# Side-chain changes in a minibinder against a Flexistipes DUF86 protein

The target is a DUF86 domain-containing protein from Flexistipes.

Target sequence: MGKIDINFTLDFILKSIDLIEKRFSDINSGEDFLKNDENLEKFDSISMRLQAIGENIKNLYKNNPEILESIASRDYWSSIIKMREIISHHYINIDAGIVYDICKNELVELKEKIIEIKKRDRS

Starting binder sequence: MRLSDFFTLFPAFSGGGDAEAMEAFLDIVDELYEKLKNAKSPEEIRELYKEYFPKVEELLKEEEEEEQ

This is the structural model for those sequences.
Amino acid sequence: MGKIDINFTLDFILKSIDLIEKRFSDINSGEDFLKNDENLEKFDSISMRLQAIGENIKNLYKNNPEILESIASRDYWSSIIKMREIISHHYINIDAGIVYDICKNELVELKEKIIEIKKRDRS
Amino acid sequence: MRLSDFFTLFPAFSGGGDAEAMEAFLDIVDELYEKLKNAKSPEEIRELYKEYFPKVEELLKEEEEEEQ
Repeated sequence: MGKIDINFTLDFILKSIDLIEKRFSDINSGEDFLKNDENLEKFDSISMRLQAIGENIKNLYKNNPEILESIASRDYWSSIIKMREIISHHYINIDAGIVYDICKNELVELKEKIIEIKKRDRS
Repeated sequence: MRLSDFFTLFPAFSGGGDAEAMEAFLDIVDELYEKLKNAKSPEEIRELYKEYFPKVEELLKEEEEEEQ
């Protein structure tokens, strides 16, 4: 995978996090996702973007593990990658509380890590 | 019909595909999401889905041609 492909992937992850954060901004619990049709659309859109983040981290890890391991442990990246399995294979049974917890507790750290990778790759 | 119906198409873009194809898919879904927020009736919602599924289908067709 060439350097342009890596940068595109990192930018895709950052864009996905930004979109999730915007849509999540007025969600206050897992139950909020389910209370009406508008929030169900947020839930679906966020779930797709979370799965895409996991898939792109998996592809980065497979092809360029050193740029990821320089920033965080293998176990950290494995937990992000496994996020795609929970969401993608059990969509009908996805627990809105789990999606809420990921959005609330995991995205800030991930965003900071991706920004740091981009800084190091530029230099 | 919900945005989740697009999940069945998502694996086709993620397995072996690149981030560019995945972004093109999700940009279509995001555009639909933004229009659904402003839809005023069930009929308008149905017409939006009718408009947007073919856009994904065309993207899949282009991806298959590149994979030969």

All structures and binding effects described here are model predictions, not experimental findings.

## 1. A19L+L26A

The A19L+L26A mutant is predicted to fall far short of the reference, which is the starting binder. In the binder's third helix, A19 touches target F8, while L26 lies against target F12 and R49. The mutant cannot be placed reliably on the target. Crowding at 19 or a cavity at 26 could be responsible.

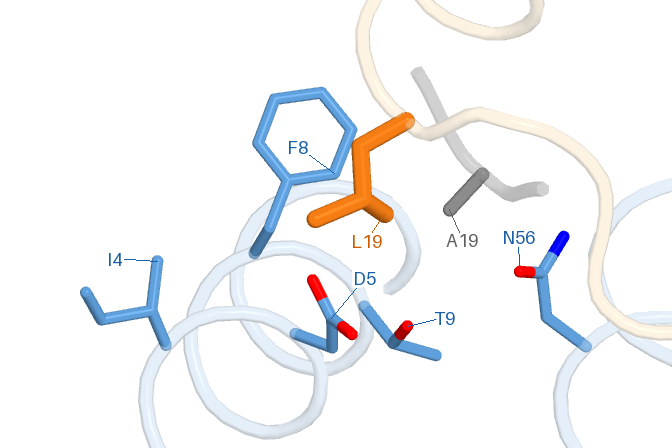
A19L overlaid on the reference pose near target F8, T9 and N56, with the old side chain gray, the new one orange and target residues blue. These views use one predicted model apiece and draw its polar contacts as dashes; a bond that most other predictions lack is treated as absent in the text.

## 2. S4H+E23I

With S4H+E23I in place, predicted binding is about the same, and the reference stays. In the binder's first helix, H4 keeps the backbone hydrogen bond to target D44 but loses contact with Y91. I23 still meets target F8 and F12, without glutamate's salt bridge to K15. That bridge appears dispensable in this combination.

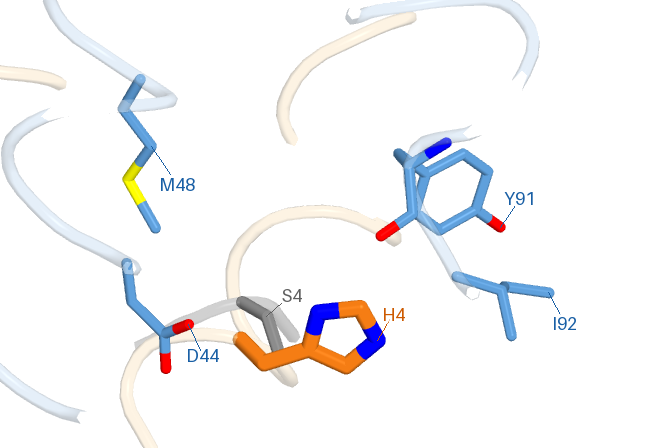
S4H beside target D44, M48, Y91 and I92.

## 3. D30G+Y33S

With D30G+Y33S, modelled binding weakens sharply. In the third helix, binder D30 pairs with target R23 and R49, and Y33 rests against target R23, E41, K42 and S45. The mutant has no dependable pose, plausibly because it sheds both a charge and a broad ring, while glycine tends to destabilize helices.

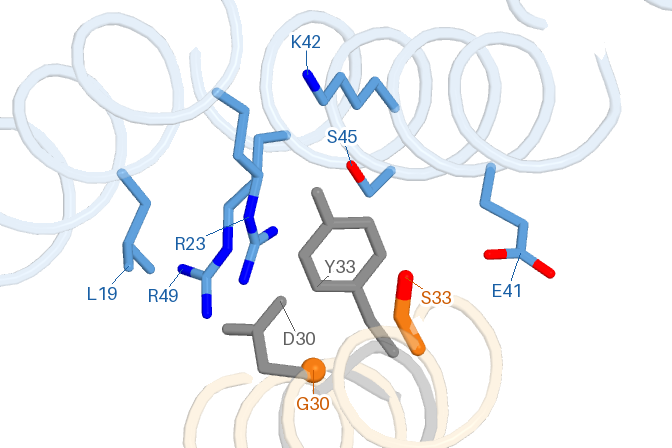
D30G+Y33S overlaid on the reference pose near target R23, E41, K42 and R49.

## 4. R2Q+E20L

The complex bearing R2Q+E20L is likely looser than the reference complex. Binder R2, in the opening loop, touches target L40, forms a salt bridge with D44 and hydrogen-bonds to Y91. Binder E20 only grazes target F8. The new contacts are uncertain, but neutral glutamine cannot replace the ion pair.

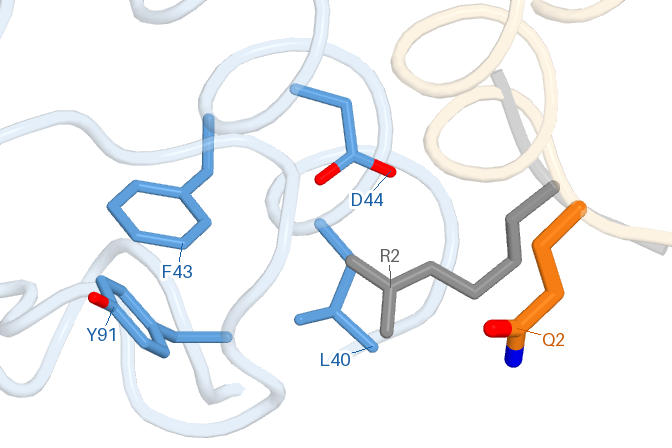
R2Q near target L40, F43, D44 and Y91.

## 5. F7S+M22P

The F7S+M22P mutant is expected to bind far less tightly than the reference. Binder F7 covers target S47, M48 and Y91, and binder M22 reaches target F12, A52, E55 and N56. No convincing complex emerges. Serine removes a large nonpolar surface and proline may distort the third helix, so either could be the cause.

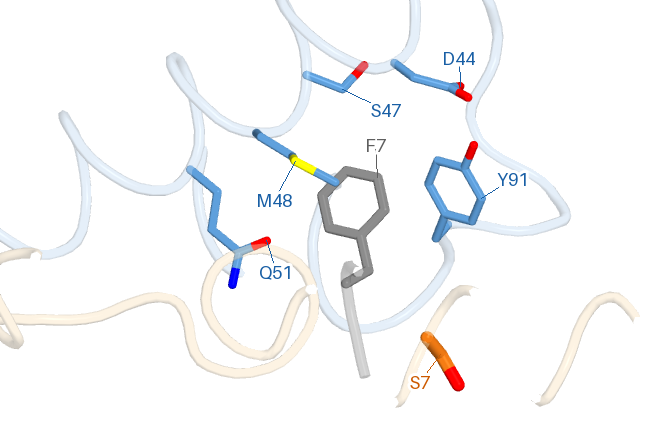
F7S overlaid on the reference pose near target S47, M48 and Y91.

## 6. D30N

The D30N mutant underperforms the reference in predicted binding, and its placement is uncertain. Asparagine is close to aspartate in size but cannot form salt bridges with target R23 and R49. This single change suggests that the negative charge itself matters.

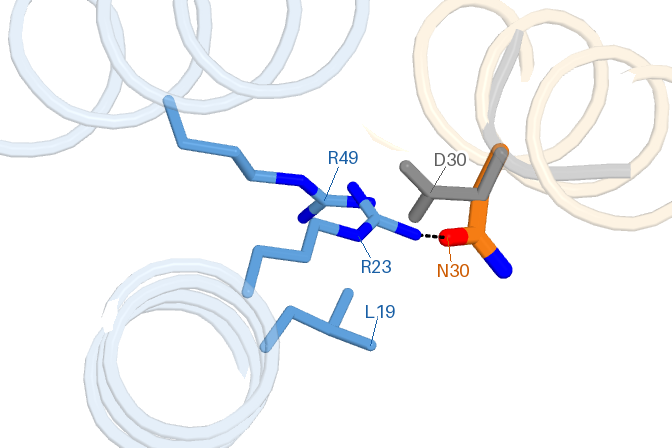
D30N near target L19, R23 and R49.

## 7. D30S+E34W

With D30S+E34W in place, computed binding is much weaker than for the reference, with no reliable pose. Binder E34, one turn beyond D30, also pairs with target R23. Removing both acids probably leaves the target's arginines poorly compensated, though the bulky tryptophan may contribute.

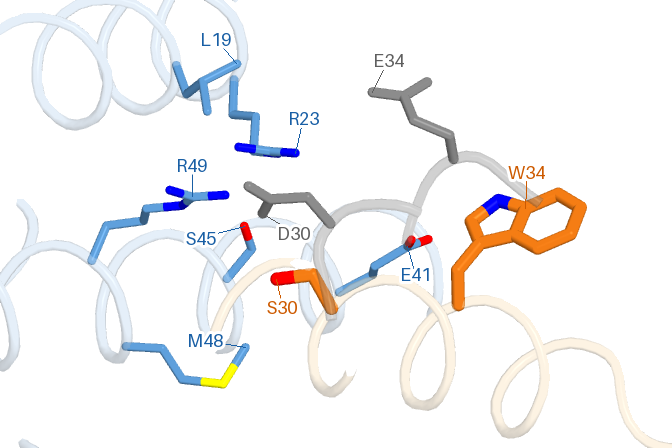
D30S+E34W near target R23, S45 and R49.

## 8. F10I+M22G

With F10I+M22G, predicted binding drops steeply and the arrangement becomes unclear. Binder F10, in a loop, lies over target Q51 and A52, and isoleucine offers less surface there. Glycine removes the side chain that reached target F12 and A52. Like proline, it also suits a helix poorly.

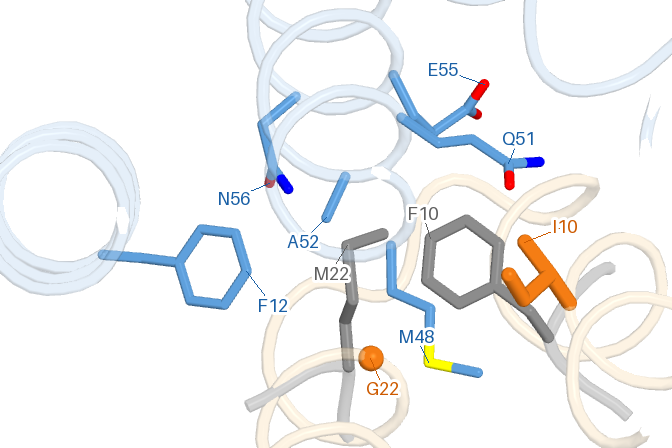
F10I+M22G near target F12, Q51, A52, E55 and N56.

## 9. L3K+F10H

The complex bearing L3K+F10H is likely far looser than the reference complex, and its geometry is unresolved. Binder L3, in the first helix, nestles against target E41 and D44. Lysine might seem suited to those acids, but both changes make nonpolar contact residues polar, which may cost more than an ion pair returns.

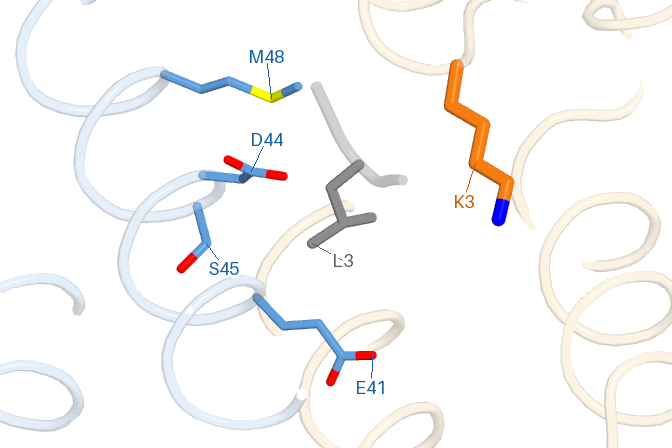
L3K overlaid on the reference pose near target E41, D44, S45 and M48.

## 10. R2Y

The R2Y mutant is predicted to bind less tightly than the reference and has no trustworthy pose. Tyrosine can offer packing and a hydrogen bond, but no salt bridge to target D44. Together with the glutamine mutant, this points to a preference for positive charge at binder position 2.

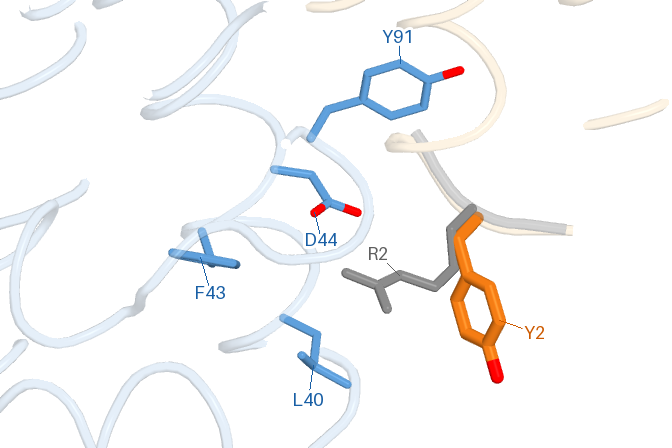
R2Y near target L40, F43, D44 and Y91.

## 11. L3S

In modelled binding, the L3S mutant trails the reference by a wide margin and finds no clear placement. This change isolates binder position 3. Although target E41 and D44 are charged, leucine probably fits against their carbon portions in a way that neither small serine nor charged lysine reproduces.

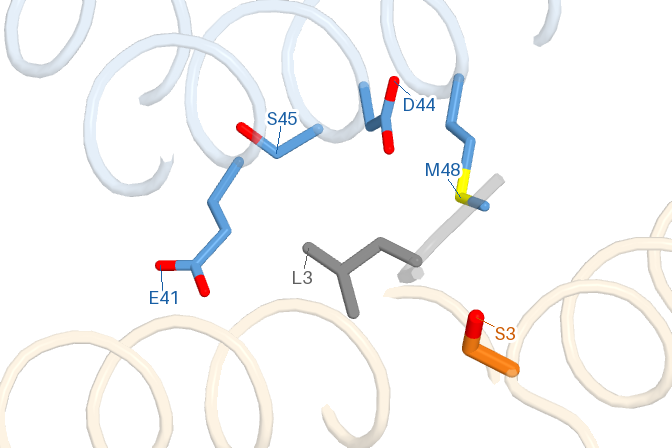
L3S overlaid on the reference pose near target E41, D44, S45 and M48.

## 12. A19V+E23D

With A19V+E23D in place, predicted binding is stronger, and this mutant becomes the reference. Binder V19 reaches target F12 as well as F8. D23 retains contact with both rings and the salt bridge to target K15, while binder S4 gains packing against target D44. Compact valine may fill space that alanine leaves open, but neither change is tested alone.

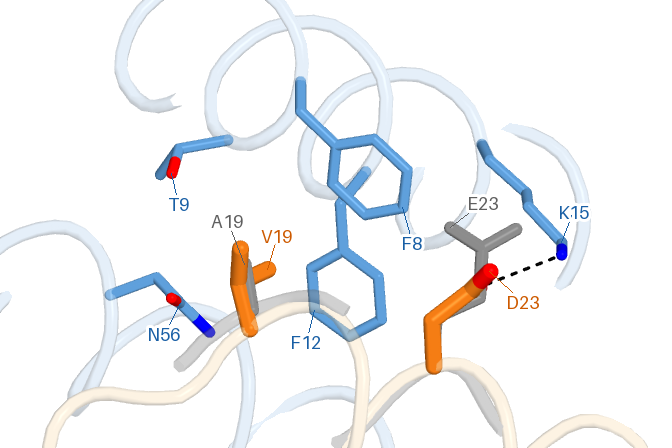
A19V+E23D beside target F8, F12, K15 and N56.

## 13. S14V+A24R

With S14V+A24R, computed binding improves greatly, and both changes join the reference. In the second helix, binder S14 rests on target E55, whereas V14 only brushes Q51 and E55. Binder position 24 has no persistent target contact before or after. Binder F7 loses target S47 and I94, and binder F10 loses target Q51. These contacts do not explain the gain.

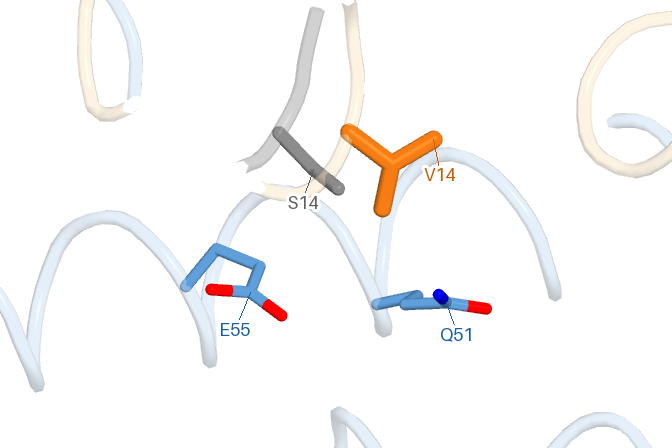
S14V beside target Q51 and E55.

## 14. T8D+D23A

The complex bearing T8D+D23A is likely looser than the reference complex. Binder T8 skims target H89, which D8 no longer steadily touches. A23 keeps target F8 and F12 but gives up the bridge to K15, while binder L26 gains target M48. The lost bridge may matter, but the earlier isoleucine mutant holds steady without it, so reduced bulk or T8D could also be responsible.

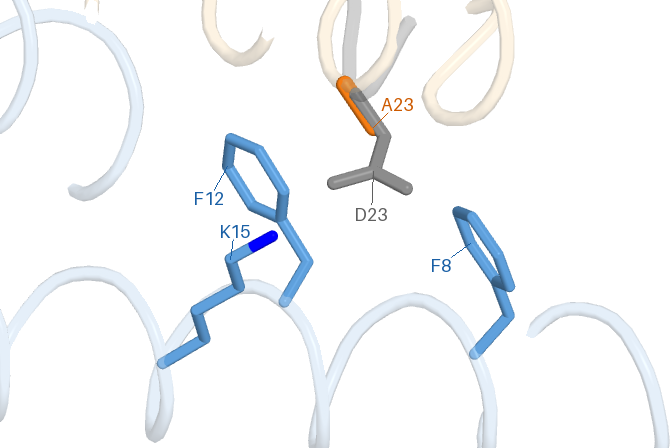
D23A beside target F8, F12 and K15.

## 15. I45K

The I45K mutant is expected to bind more tightly and becomes the reference. Binder I45, in the fourth helix, makes no lasting target contact, whereas K45 forms a salt bridge with target E41. Lysine's long, charged side chain probably helps by reaching this acid while binder L3 stays in place.

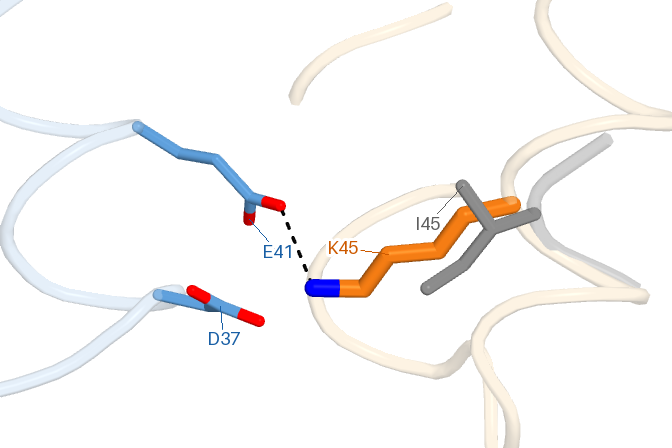
I45K near target D37 and E41.

## 16. P11S

The P11S mutant's predicted binding falls below that of the reference. Neither residue at this second-helix position steadily touches the target. Elsewhere, binder R2 loses packing on target D44, S4 gains a backbone hydrogen bond to it, and binder F7 gains target S47 and H89. Proline's rigidity may help position the neighboring segment, but the contacts give no clear explanation.

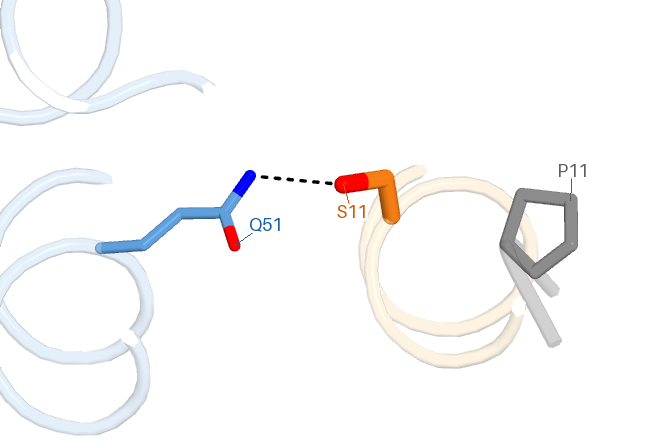
P11S near target Q51.

## 17. E47A

With E47A in place, modelled binding is weaker than for the reference. This fourth-helix position has no sustained target contact in either form. Binder R2, F7 and V19 lose target L40, Q51 and N56 respectively, while binder S4, F10 and L26 gain contacts. The effect is presumably indirect, perhaps through the binder's fold or overall charge.

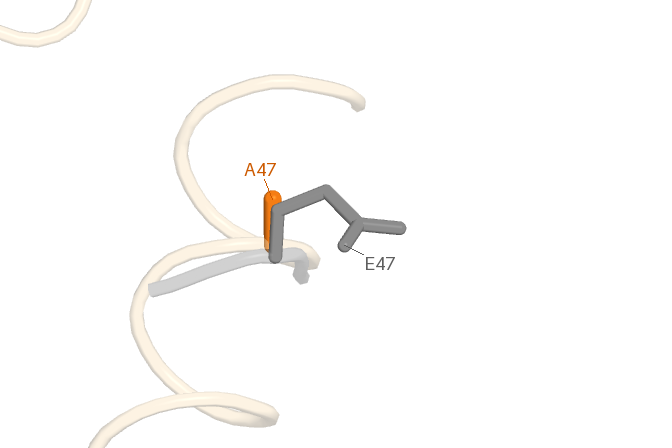
E47A, with no target residue close enough to be drawn.

## What the predictions favor

The best design is mutant 15, carrying S14V+A19V+E23D+A24R+I45K. It has a confidently modelled interface and is predicted to bind far better than the starting binder.

Final binder sequence: MRLSDFFTLFPAFVGGGDVEAMDRFLDIVDELYEKLKNAKSPEEKRELYKEYFPKVEELLKEEEEEEQ

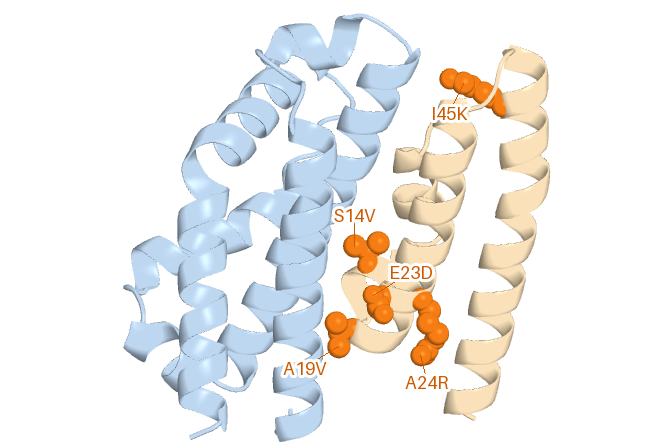
The whole final complex, with the target pale blue, the binder pale orange and the changed side chains as orange spheres.

The predictions favor nonpolar packing flanked by complementary charges. Binder V19, M22 and L26 cover the patch around target F12, F7 and V29 meet target M48, and L3, Y33 and L36 lie against target E41. Single-change evidence supports leucine at 3, while the case for the other packing residues rests on paired changes or contacts alone.

Among the charges, the best-supported are binder D30 facing target R23 and R49, binder R2 facing target D44, and binder K45 facing target E41. Binder D23 and D27 also pair with target K15, though the need for a charge at 23 is less certain.

The predictions argue against neutralizing binder positions 2 or 30, making position 3 polar, stripping away large packing side chains, or putting glycine or proline in the third helix. They also favor keeping V14 and R24 together and retaining P11 and E47, since residues with little direct contact can still shift predicted binding.